# Side-chain changes in a minibinder against a protein tyrosine phosphatase domain

The target was a tyrosine specific protein phosphatases domain-containing protein from a Candidatus Woesearchaeota archaeon.

Target sequence: MIIHCMGYVQASQYQPQVSTLAIRIYDSYSGSSNTSDIPLQPSPHYQILEYLIDDQDPDYYLENDPTYDIRRLQQGHALFTPELATQLLHDFEKSQRGCLELLVHCTLGGSRSPAIAIALNEIFQLGNDSEEMKERYKPYNQFVYRLLKEAANSHQADSR

Starting binder sequence: EEEEEEDKEERRLKIKAAIEQMVLKMVELLLSLGKLTIEMVDELYNKIYKMLKKYLNIDSSEEVTKEKVKELIEEFVEENQ

Computed backbone of the complex, before any changes:
């Protein structure tokens, strides 16, 4: 499966030529002129998933300040959660059937969307070089990546 | 006197969002003028994002402004003219 990570401008201009799953990542601080108001190009090739995830990285904060209280990021922000990670993996598994491309975008395409794309590539074995992606998009959001990987491990362990 | 730490995070996120909106508008304009190609945008965004992430983390002492990001965009365009 071909994976595209991009920012909002590129995503708004992208014209899919094959069945494409698009994952759109918004933030809670874009305001009235925010990027979430502009749709993707109309196309019968799109299936669209949308999530509100602010670009915070608690793991990065903890590495730079061990006294940082990670719980305060959860107040008044759309911080990524284990529950949302599980939902995203479930939604992806259902929606990616029949898709030949994955498009993941956030505002500029450099943190949240690469983290999701790399994690999905590894979890679902989409056939791309994750180490090349990690180098291309460093520093991608480590917290988003970790929560997706952890959610996948928990899902595999729960066969009930 | 003020409860700064949570307020600082909210302000930093708002500033990041505002800078990103400016970047999107500038890039749309530069694409329409033919001064950027869509292929160049990935490299530009990666440079901007490294600056934003370094500055807007809670423990960073450096300050990123709209003017610093605007300068980076202008220099990038000039280098590729």
């Amino acid at each position: 499966m071909i994976i595209h990570c991009m920012g909002y401008v590129q995503a708004s201009q992208y014209q899919p030529q094959v069945s494409t799953l698009a994952i759109r990542i918004y933030d809670s601080y874009s305001g009235s002129s925010n990027t979430s108001d502009i749709p993707l190009q109309p196309s019968p090739h799109y299936q669209i998933l949308e999530y509100l995830i602010d670009d915070q990285d608690p793991d990065y904060y903890l590495e730079n300040d061990p006294t940082y209280d990670i719980r305060r990021l959860q107040q008044g922000h759309a911080l990524f959660t284990p529950e949302l990670a599980t939902q995203l993996l479930h939604d992806f598994e259902k929606s990616q059937r029949g898709c030949l491309e994955l498009l993941v975008h956030c505002t500029l395409g450099g943190s949240r969307s690469p983290a999701i794309a790399i994690a999905l590539n590894e979890i679902f074995q989409l056939g791309n070089d994750s180490e090349e992606m990690k180098e291309r998009y460093k520093p991608y959001n480590q917290f988003v990546y970790r929560l997706l990987k952890e959610a996948a491990n928990s899902h595999q362990a729960d066969s009930r | 006197e003020e409860e700064e730490e949570e307020d600082k995070e909210e302000r930093r996120l708002k500033i990041k969002a505002a800078i990103e909106q400016m970047v999107l508008k500038m890039v749309e304009l530069l694409l329409s003028l033919g001064k950027l190609t869509i292929e160049m945008v990935d490299e530009l965004y990666n440079k901007i994002y490294k600056m934003l992430k370094k500055y807007l983390n809670i423990d960073s002492s450096e300050e990123v402004t709209k003017e610093k990001v605007k300068e980076l965009i202008e220099e990038f365009v000039e280098e590729n003219q």

All structures and binding outcomes described here were predicted by computation, and none was measured in an experiment.

## 1. E5F and E10L

The starting design served as the first template, meaning the best design so far. Its loop residue E5 grazed target R72, and E10, in helix 1, lay against target Y29. Changing them to phenylalanine and leucine left predicted binding about the same, so the template stayed. F5 found no lasting partner, while L10 met target H77, apparently trading one contact for another.

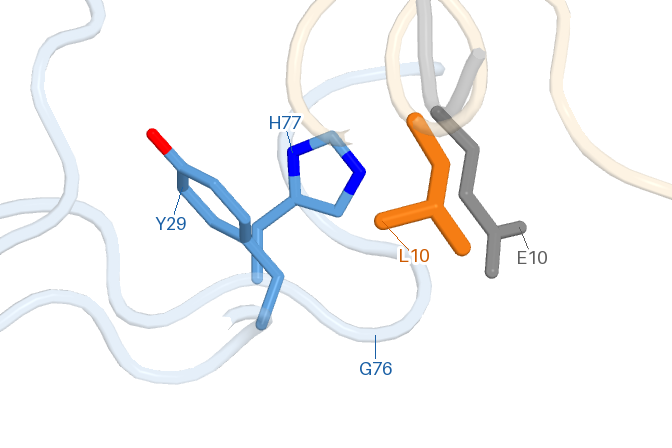
E10L near target Y29, G76 and H77, with the old side chain gray, the new one orange and target residues blue. These views use one predicted model apiece and draw its polar contacts as dashes; only those that persist from model to model count as bonds in the text.

## 2. E5N, E20D and Q21H

Besides E5, this variant changed two helix 1 residues. E20 touched target T107 and L108 near the like-charged D27, and Q21 brushed target S30, S33 and T35.

The variant was predicted to bind more tightly and became the template. H21 hydrogen-bonded to target D27 and rested against T35. D20 kept its packing but now lay near target D55, also acidic, while N5 made no lasting contact. The histidine's new bond was a plausible, though not isolated, source of the gain.

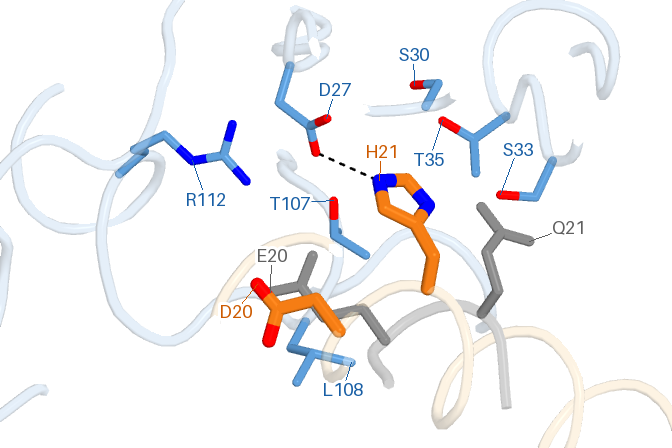
Q21H and E20D with target D27, S30, S33, T35, T107 and L108.

## 3. E9Q, K14H and E28I

In helix 1, E9 hydrogen-bonded to the backbone of target D57 and touched Q56, Y61 and L73. Binder K14 lay against target Y29, and binder E28 against V9. Replacing all three was predicted to weaken binding, and the template was kept. No reliable binding arrangement emerged, leaving the responsible change unknown.

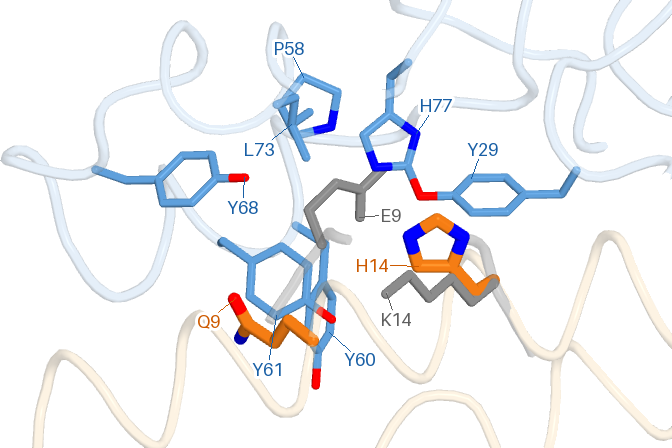
E9Q and K14H laid onto the template's pose, near target Y29, Y61, L73 and H77.

## 4. K16R and K25R

Two helix 1 lysines became arginines: K16, which formed a salt bridge with target D55, and K25, which had no regular partner. The variant was predicted to bind more weakly and was set aside. It could not be placed on the target with confidence, so the contacts did not explain why changes that preserved charge were costly.

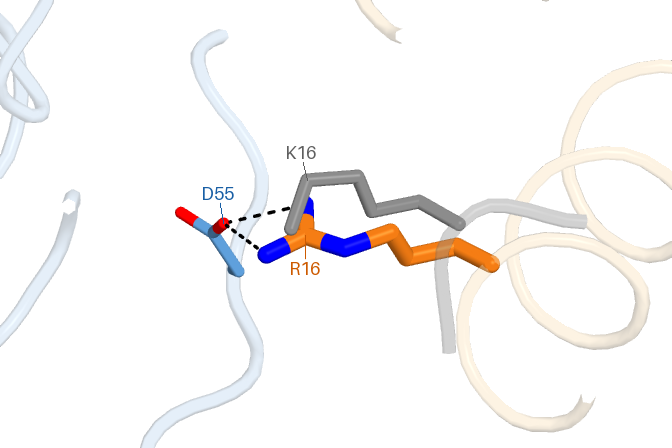
K16R beside target D55.

## 5. D20E and H21K

Binder D20, against target T107 and L108, reverted to glutamate, while H21, bonded to target D27, became lysine. These changes were predicted to weaken binding and were not retained. The resulting complex was uncertain. Lysine could in principle pair with D27, but a flexible chain may have been a poor substitute for the compact histidine ring.

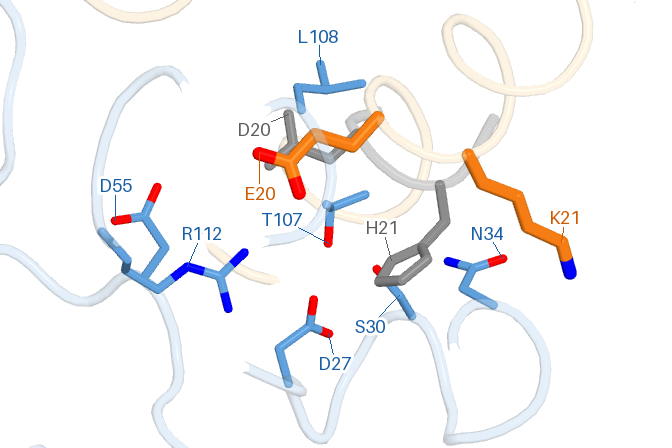
D20E and H21K near target D27, S30, D55, T107 and L108.

## 6. L24V and Y45N

L24, in helix 1, touched target Y8, V9, T35 and T107, while Y45, in helix 2, leaned on target L108. With both made smaller, the binder was predicted to bind more tightly, giving a new template.

V24 retained only T35 as a clear partner. N45 still touched L108 and also hydrogen-bonded to its backbone, and binder Y49 gained a hydrogen bond to target S111. Less bulk may have let the helices settle against this target loop, with the asparagine amide satisfying an exposed backbone group.

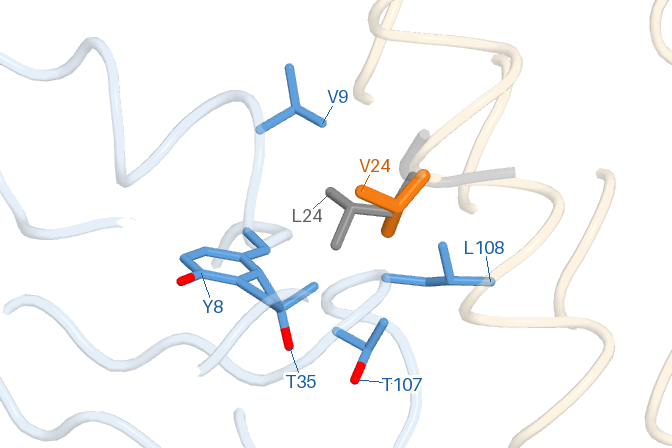
L24V among target Y8, V9, T35, T107 and L108.

## 7. L52A

L52, in helix 2, made only glancing contact with target L108. Trimming it to alanine was predicted to strengthen binding, and the change was carried forward. A52 had no lasting target contact, but binder H21 regained its packing against target T35, lost in the previous variant. The benefit of this single change was probably indirect, perhaps a small shift in how the helices sat together.

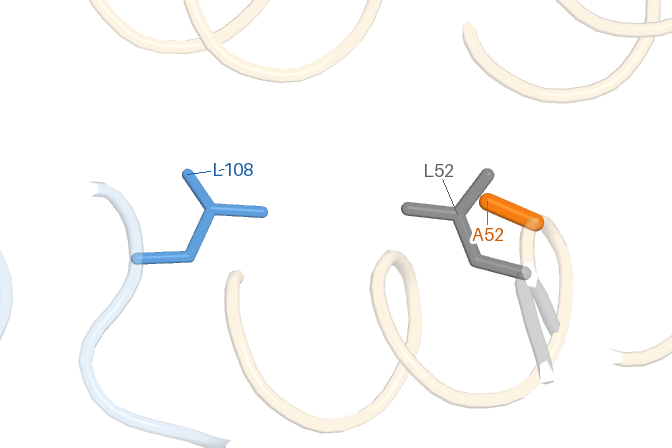
L52A near target L108.

## 8. E10S, D42G and Y49L

Binder E10 now rested against target H77. In helix 2, D42 formed a salt bridge with target R136, while Y49 touched target G110, S111 and P139, hydrogen-bonding to S111 and the P139 backbone.

The variant was predicted to bind more tightly and replaced the template. S10 hydrogen-bonded to target H77, L49 nestled against target L108, G110 and P139, and G42 merely skimmed target Q10. Binder D7 gained a salt bridge with target R72, and binder L13 reached H77. Leucine plausibly suited the largely nonpolar patch, and together the new contacts seemed to outweigh the lost polar bonds.

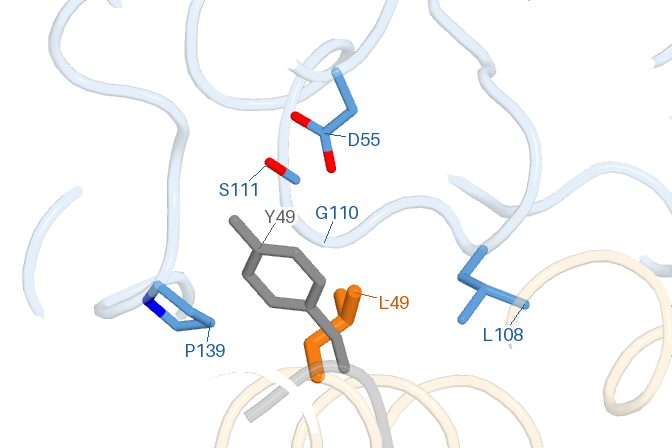
Y49L with target D55, L108, G110, S111 and P139.

## 9. E28Q

E28, in helix 1, lay against target V9. Removing its charge made no appreciable difference to predicted binding, and the template stood. Q28 kept the same contact, suggesting that the valine was served by the hydrocarbon stem common to both side chains.

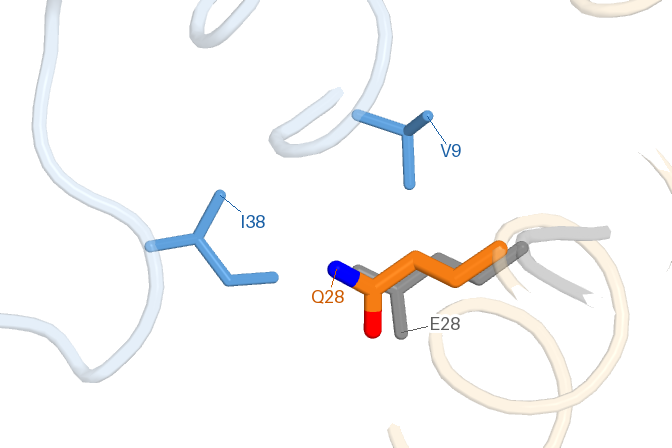
E28Q near target V9 and I38.

## 10. K53Q

K53, in helix 2, had only a marginal contact with target D57. The glutamine variant was predicted to bind about as tightly as the template and was not adopted. Q53 lay against target P139 instead. The lysine's charge appeared to contribute little at this stage.

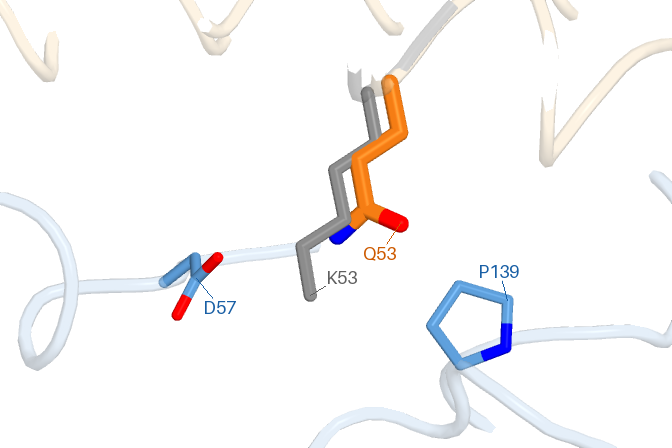
K53Q with target D57 and P139.

## 11. A18E, D20E and S60K

Neither A18 in helix 1 nor the binder's loop residue S60 regularly touched the target. Binder D20 lay against target T107 and L108, near the acidic D27 and D55. Together, the three changes were predicted to weaken binding and were discarded.

E18 and K60 remained out of contact. E20 gained a salt bridge with target R112 but stayed near both aspartates, while binder D7 lost its bridge to target R72 and binder R12 left target Y61. Those distant losses may have outweighed the new ion pair.

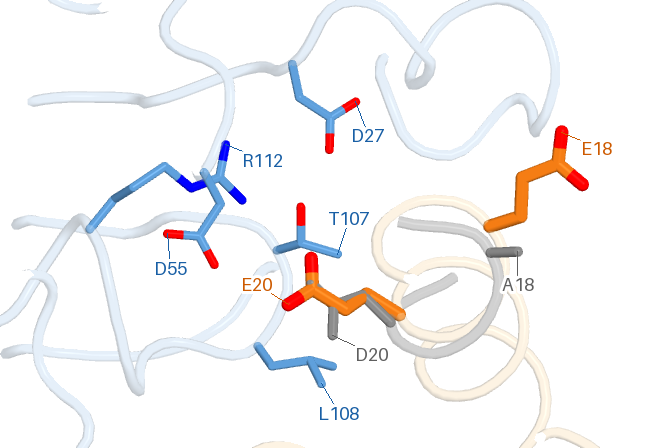
D20E and A18E with target D27, D55, T107, L108 and R112.

## 12. K16E, K25H and N45L

In the template, K16 paired with target D55, K25 brushed target S33, and N45 bonded to the backbone of target L108. This variant was predicted to bind far more weakly and was dropped. No trustworthy complex was obtained. Leucine's side chain cannot form the hydrogen bond that N45 made, and E16 removed a salt bridge, but their separate costs were unknown.

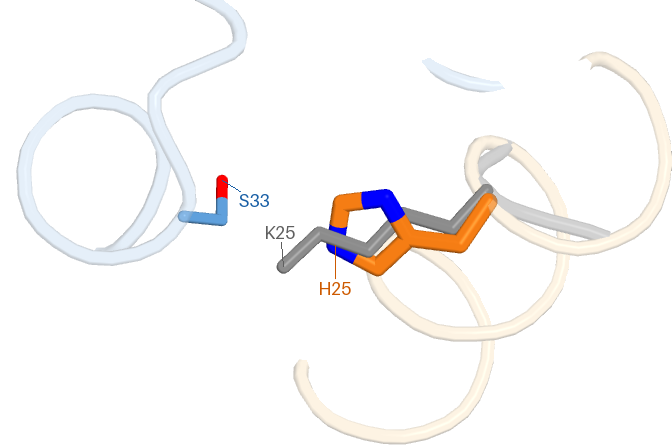
K25H laid onto the template's pose, beside target S33.

## 13. D20E, N46M and K53Y

The change at D20, beside target T107 and L108, returned with two in helix 2. N46 lightly touched target G110, R136, Y137 and P139, and K53 grazed target D57.

Predicted binding was essentially unchanged, and the template remained. E20 again bridged to target R112, M46 rested against target G110 and Y137, and Y53 hydrogen-bonded to target S111 while touching P139. Glutamate at position 20 was thus tolerable in this company, although the added contacts brought no net gain.

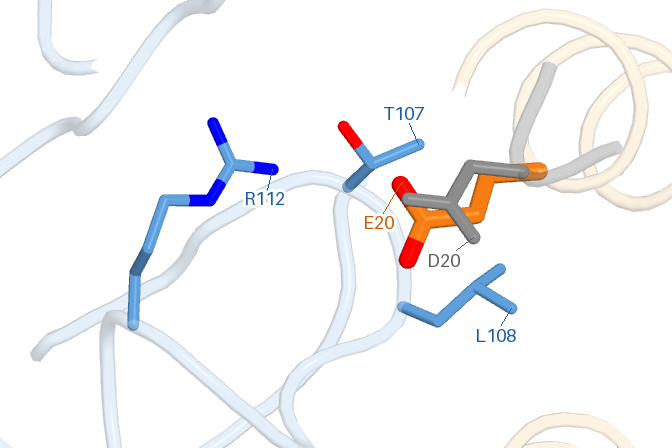
D20E with target T107, L108 and R112.

## 14. E9N and K16E

E9 bonded to the backbone of target D57 and lay against Y61, Y68 and L73, while K16 paired with target D55. The variant was predicted to bind about as well as the template, which was retained.

N9 kept the tyrosine contacts without the hydrogen bond, and E16 scarcely reached D55. Binder D7 picked up target Y68, and binder K25 met target N34 and T35, perhaps compensating. Neither lost bond appeared essential, so K16E alone was unlikely to explain variant 12.

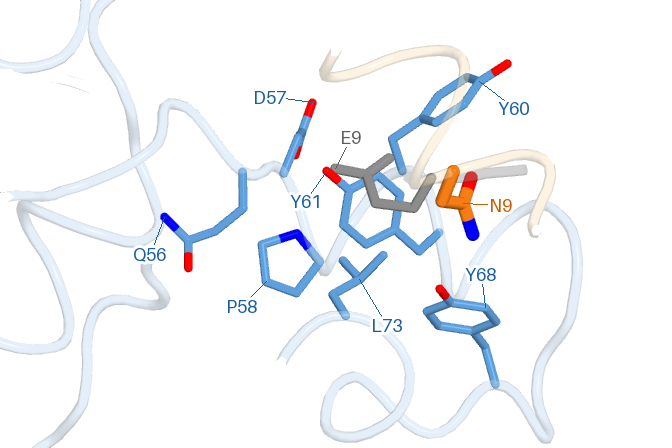
E9N near target D57, Y61, Y68 and L73.

## 15. K14E, V24S and D59Q

Binder K14 lay along target Y29, and V24 loosely touched target V9, T35, T107 and L108. The binder's loop residue D59 had no regular partner. Weaker binding was predicted for this variant, so the template stayed.

E14 largely withdrew from Y29, S24 touched target Y8, and Q59 grazed target Y60. Binder D7 lost its bridge to target R72, and H21 its hydrogen bond to target T35. Poorer coverage of Y29 was one likely cost, consistent with variant 3, which also replaced K14.

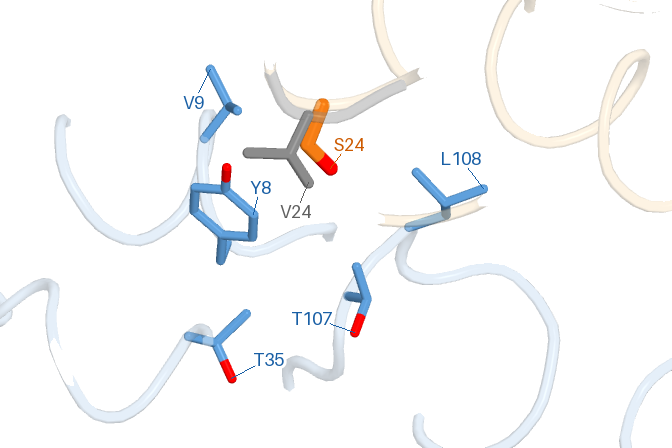
V24S among target Y8, V9, T35, T107 and L108.

## 16. N5G and A17T

The binder's loop residue N5 had no lasting contact, while A17, in helix 1, sat against target Y29. The changes were predicted neither to strengthen nor to weaken binding appreciably, and were not kept. G5 remained free, and T17 touched target D27 as well as Y29. There seemed to be room for a slightly larger residue, but little reward.

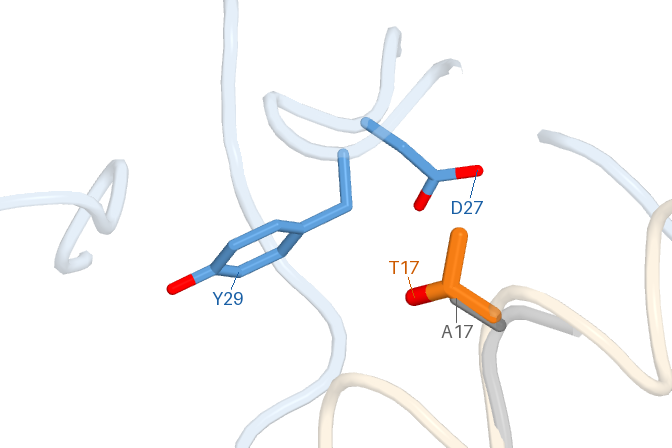
A17T beside target D27 and Y29.

## 17. E9G, H21K and V41L

E9 bonded to the target D57 backbone beside Y61 and Y68. H21 by now hydrogen-bonded to target D27, S33 and T35, and V41, in helix 2, touched target Q10.

The changes were predicted to weaken binding greatly and were rejected. The binder's placement became uncertain. As in variant 5, lysine may have failed to reproduce the histidine's bonds. Glycine also removed the side chain that met the tyrosines and could have loosened helix 1.

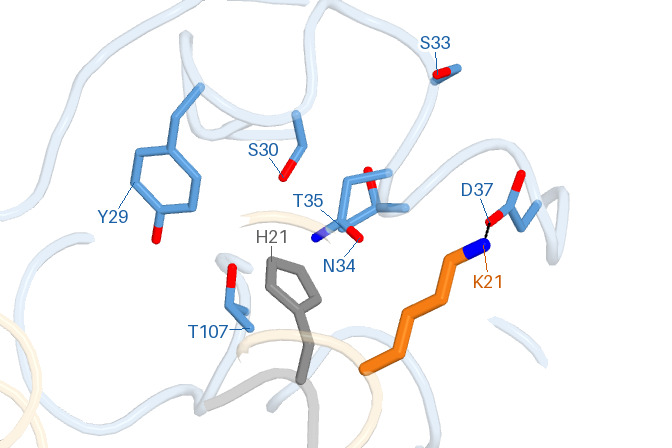
H21K near target Y29, S30, S33, N34 and T35.

## 18. S10H, K14F and I38R

Binder S10 hydrogen-bonded to target H77, K14 lay against target Y29, and I38, in helix 2, touched target Q10 and Q13. This variant was predicted to bind much more weakly, leaving the template in place. No dependable complex was modelled. Rings at positions 10 and 14 may have crowded H77 and Y29, although the charge introduced at 38 could also have contributed.

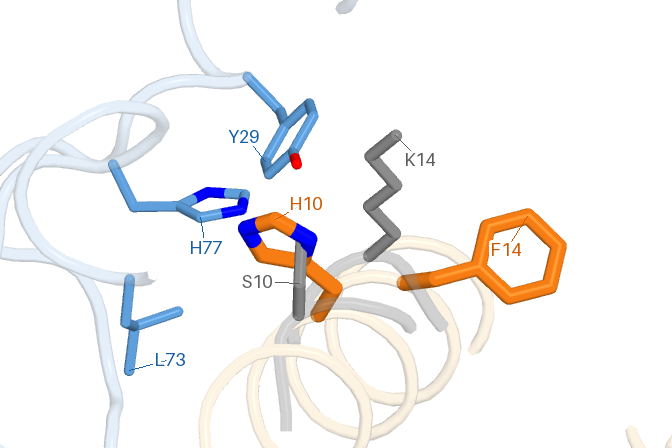
K14F and S10H laid onto the template's pose, near target Y29, L73 and H77.

## The final design

Variant 8 was the best overall, carrying E5N, E10S, E20D, Q21H, L24V, D42G, Y45N, Y49L and L52A. It was predicted to bind far more tightly than the starting design, with a confidently modelled interface.

Final binder sequence: EEEENEDKESRRLKIKAAIDHMVVKMVELLLSLGKLTIEMVGELNNKILKMAKKYLNIDSSEEVTKEKVKELIEEFVEENQ

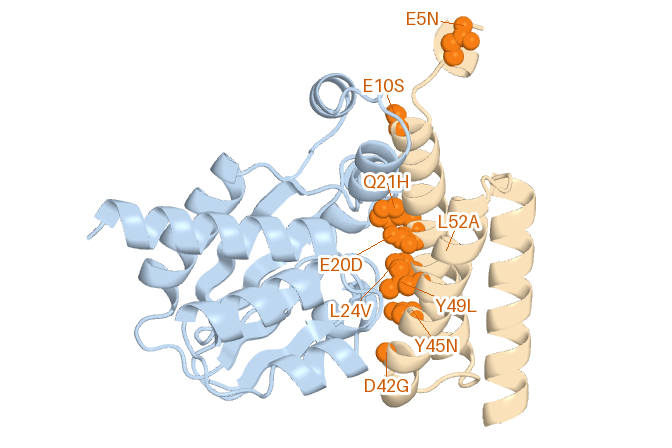
The final complex, with the target pale blue, the binder pale orange and side chains that differ from the start as orange spheres.

## What the predictions favored

Along helix 1, the predictions favored a small hydrogen-bonding residue at 10 for target H77, lysine at 14 against target Y29, and histidine at 21 for target D27, S33 and T35. Glutamate or asparagine at 9 served target Y61 and Y68. Binder D7 paired with target R72, and L13 lay against target D55, Q56 and H77.

Target L108 was surrounded by binder D20, V23, N45 and L49. Here the predictions favored modest size: asparagine at 45 to bond to the backbone, leucine at 49 to reach target G110 and P139, and valine at 24 and alanine at 52 nearby. Binder I38 and V41 supplied nonpolar contacts with target Q10.

Replacing K14, H21 or N45, placing glycine at 9, or adding bulk at 10 alongside arginine at 38 accompanied weaker predicted binding, though always with other changes. Charge at 16, 28 and 53 appeared dispensable, and extra contacts alone did not reliably strengthen predicted binding.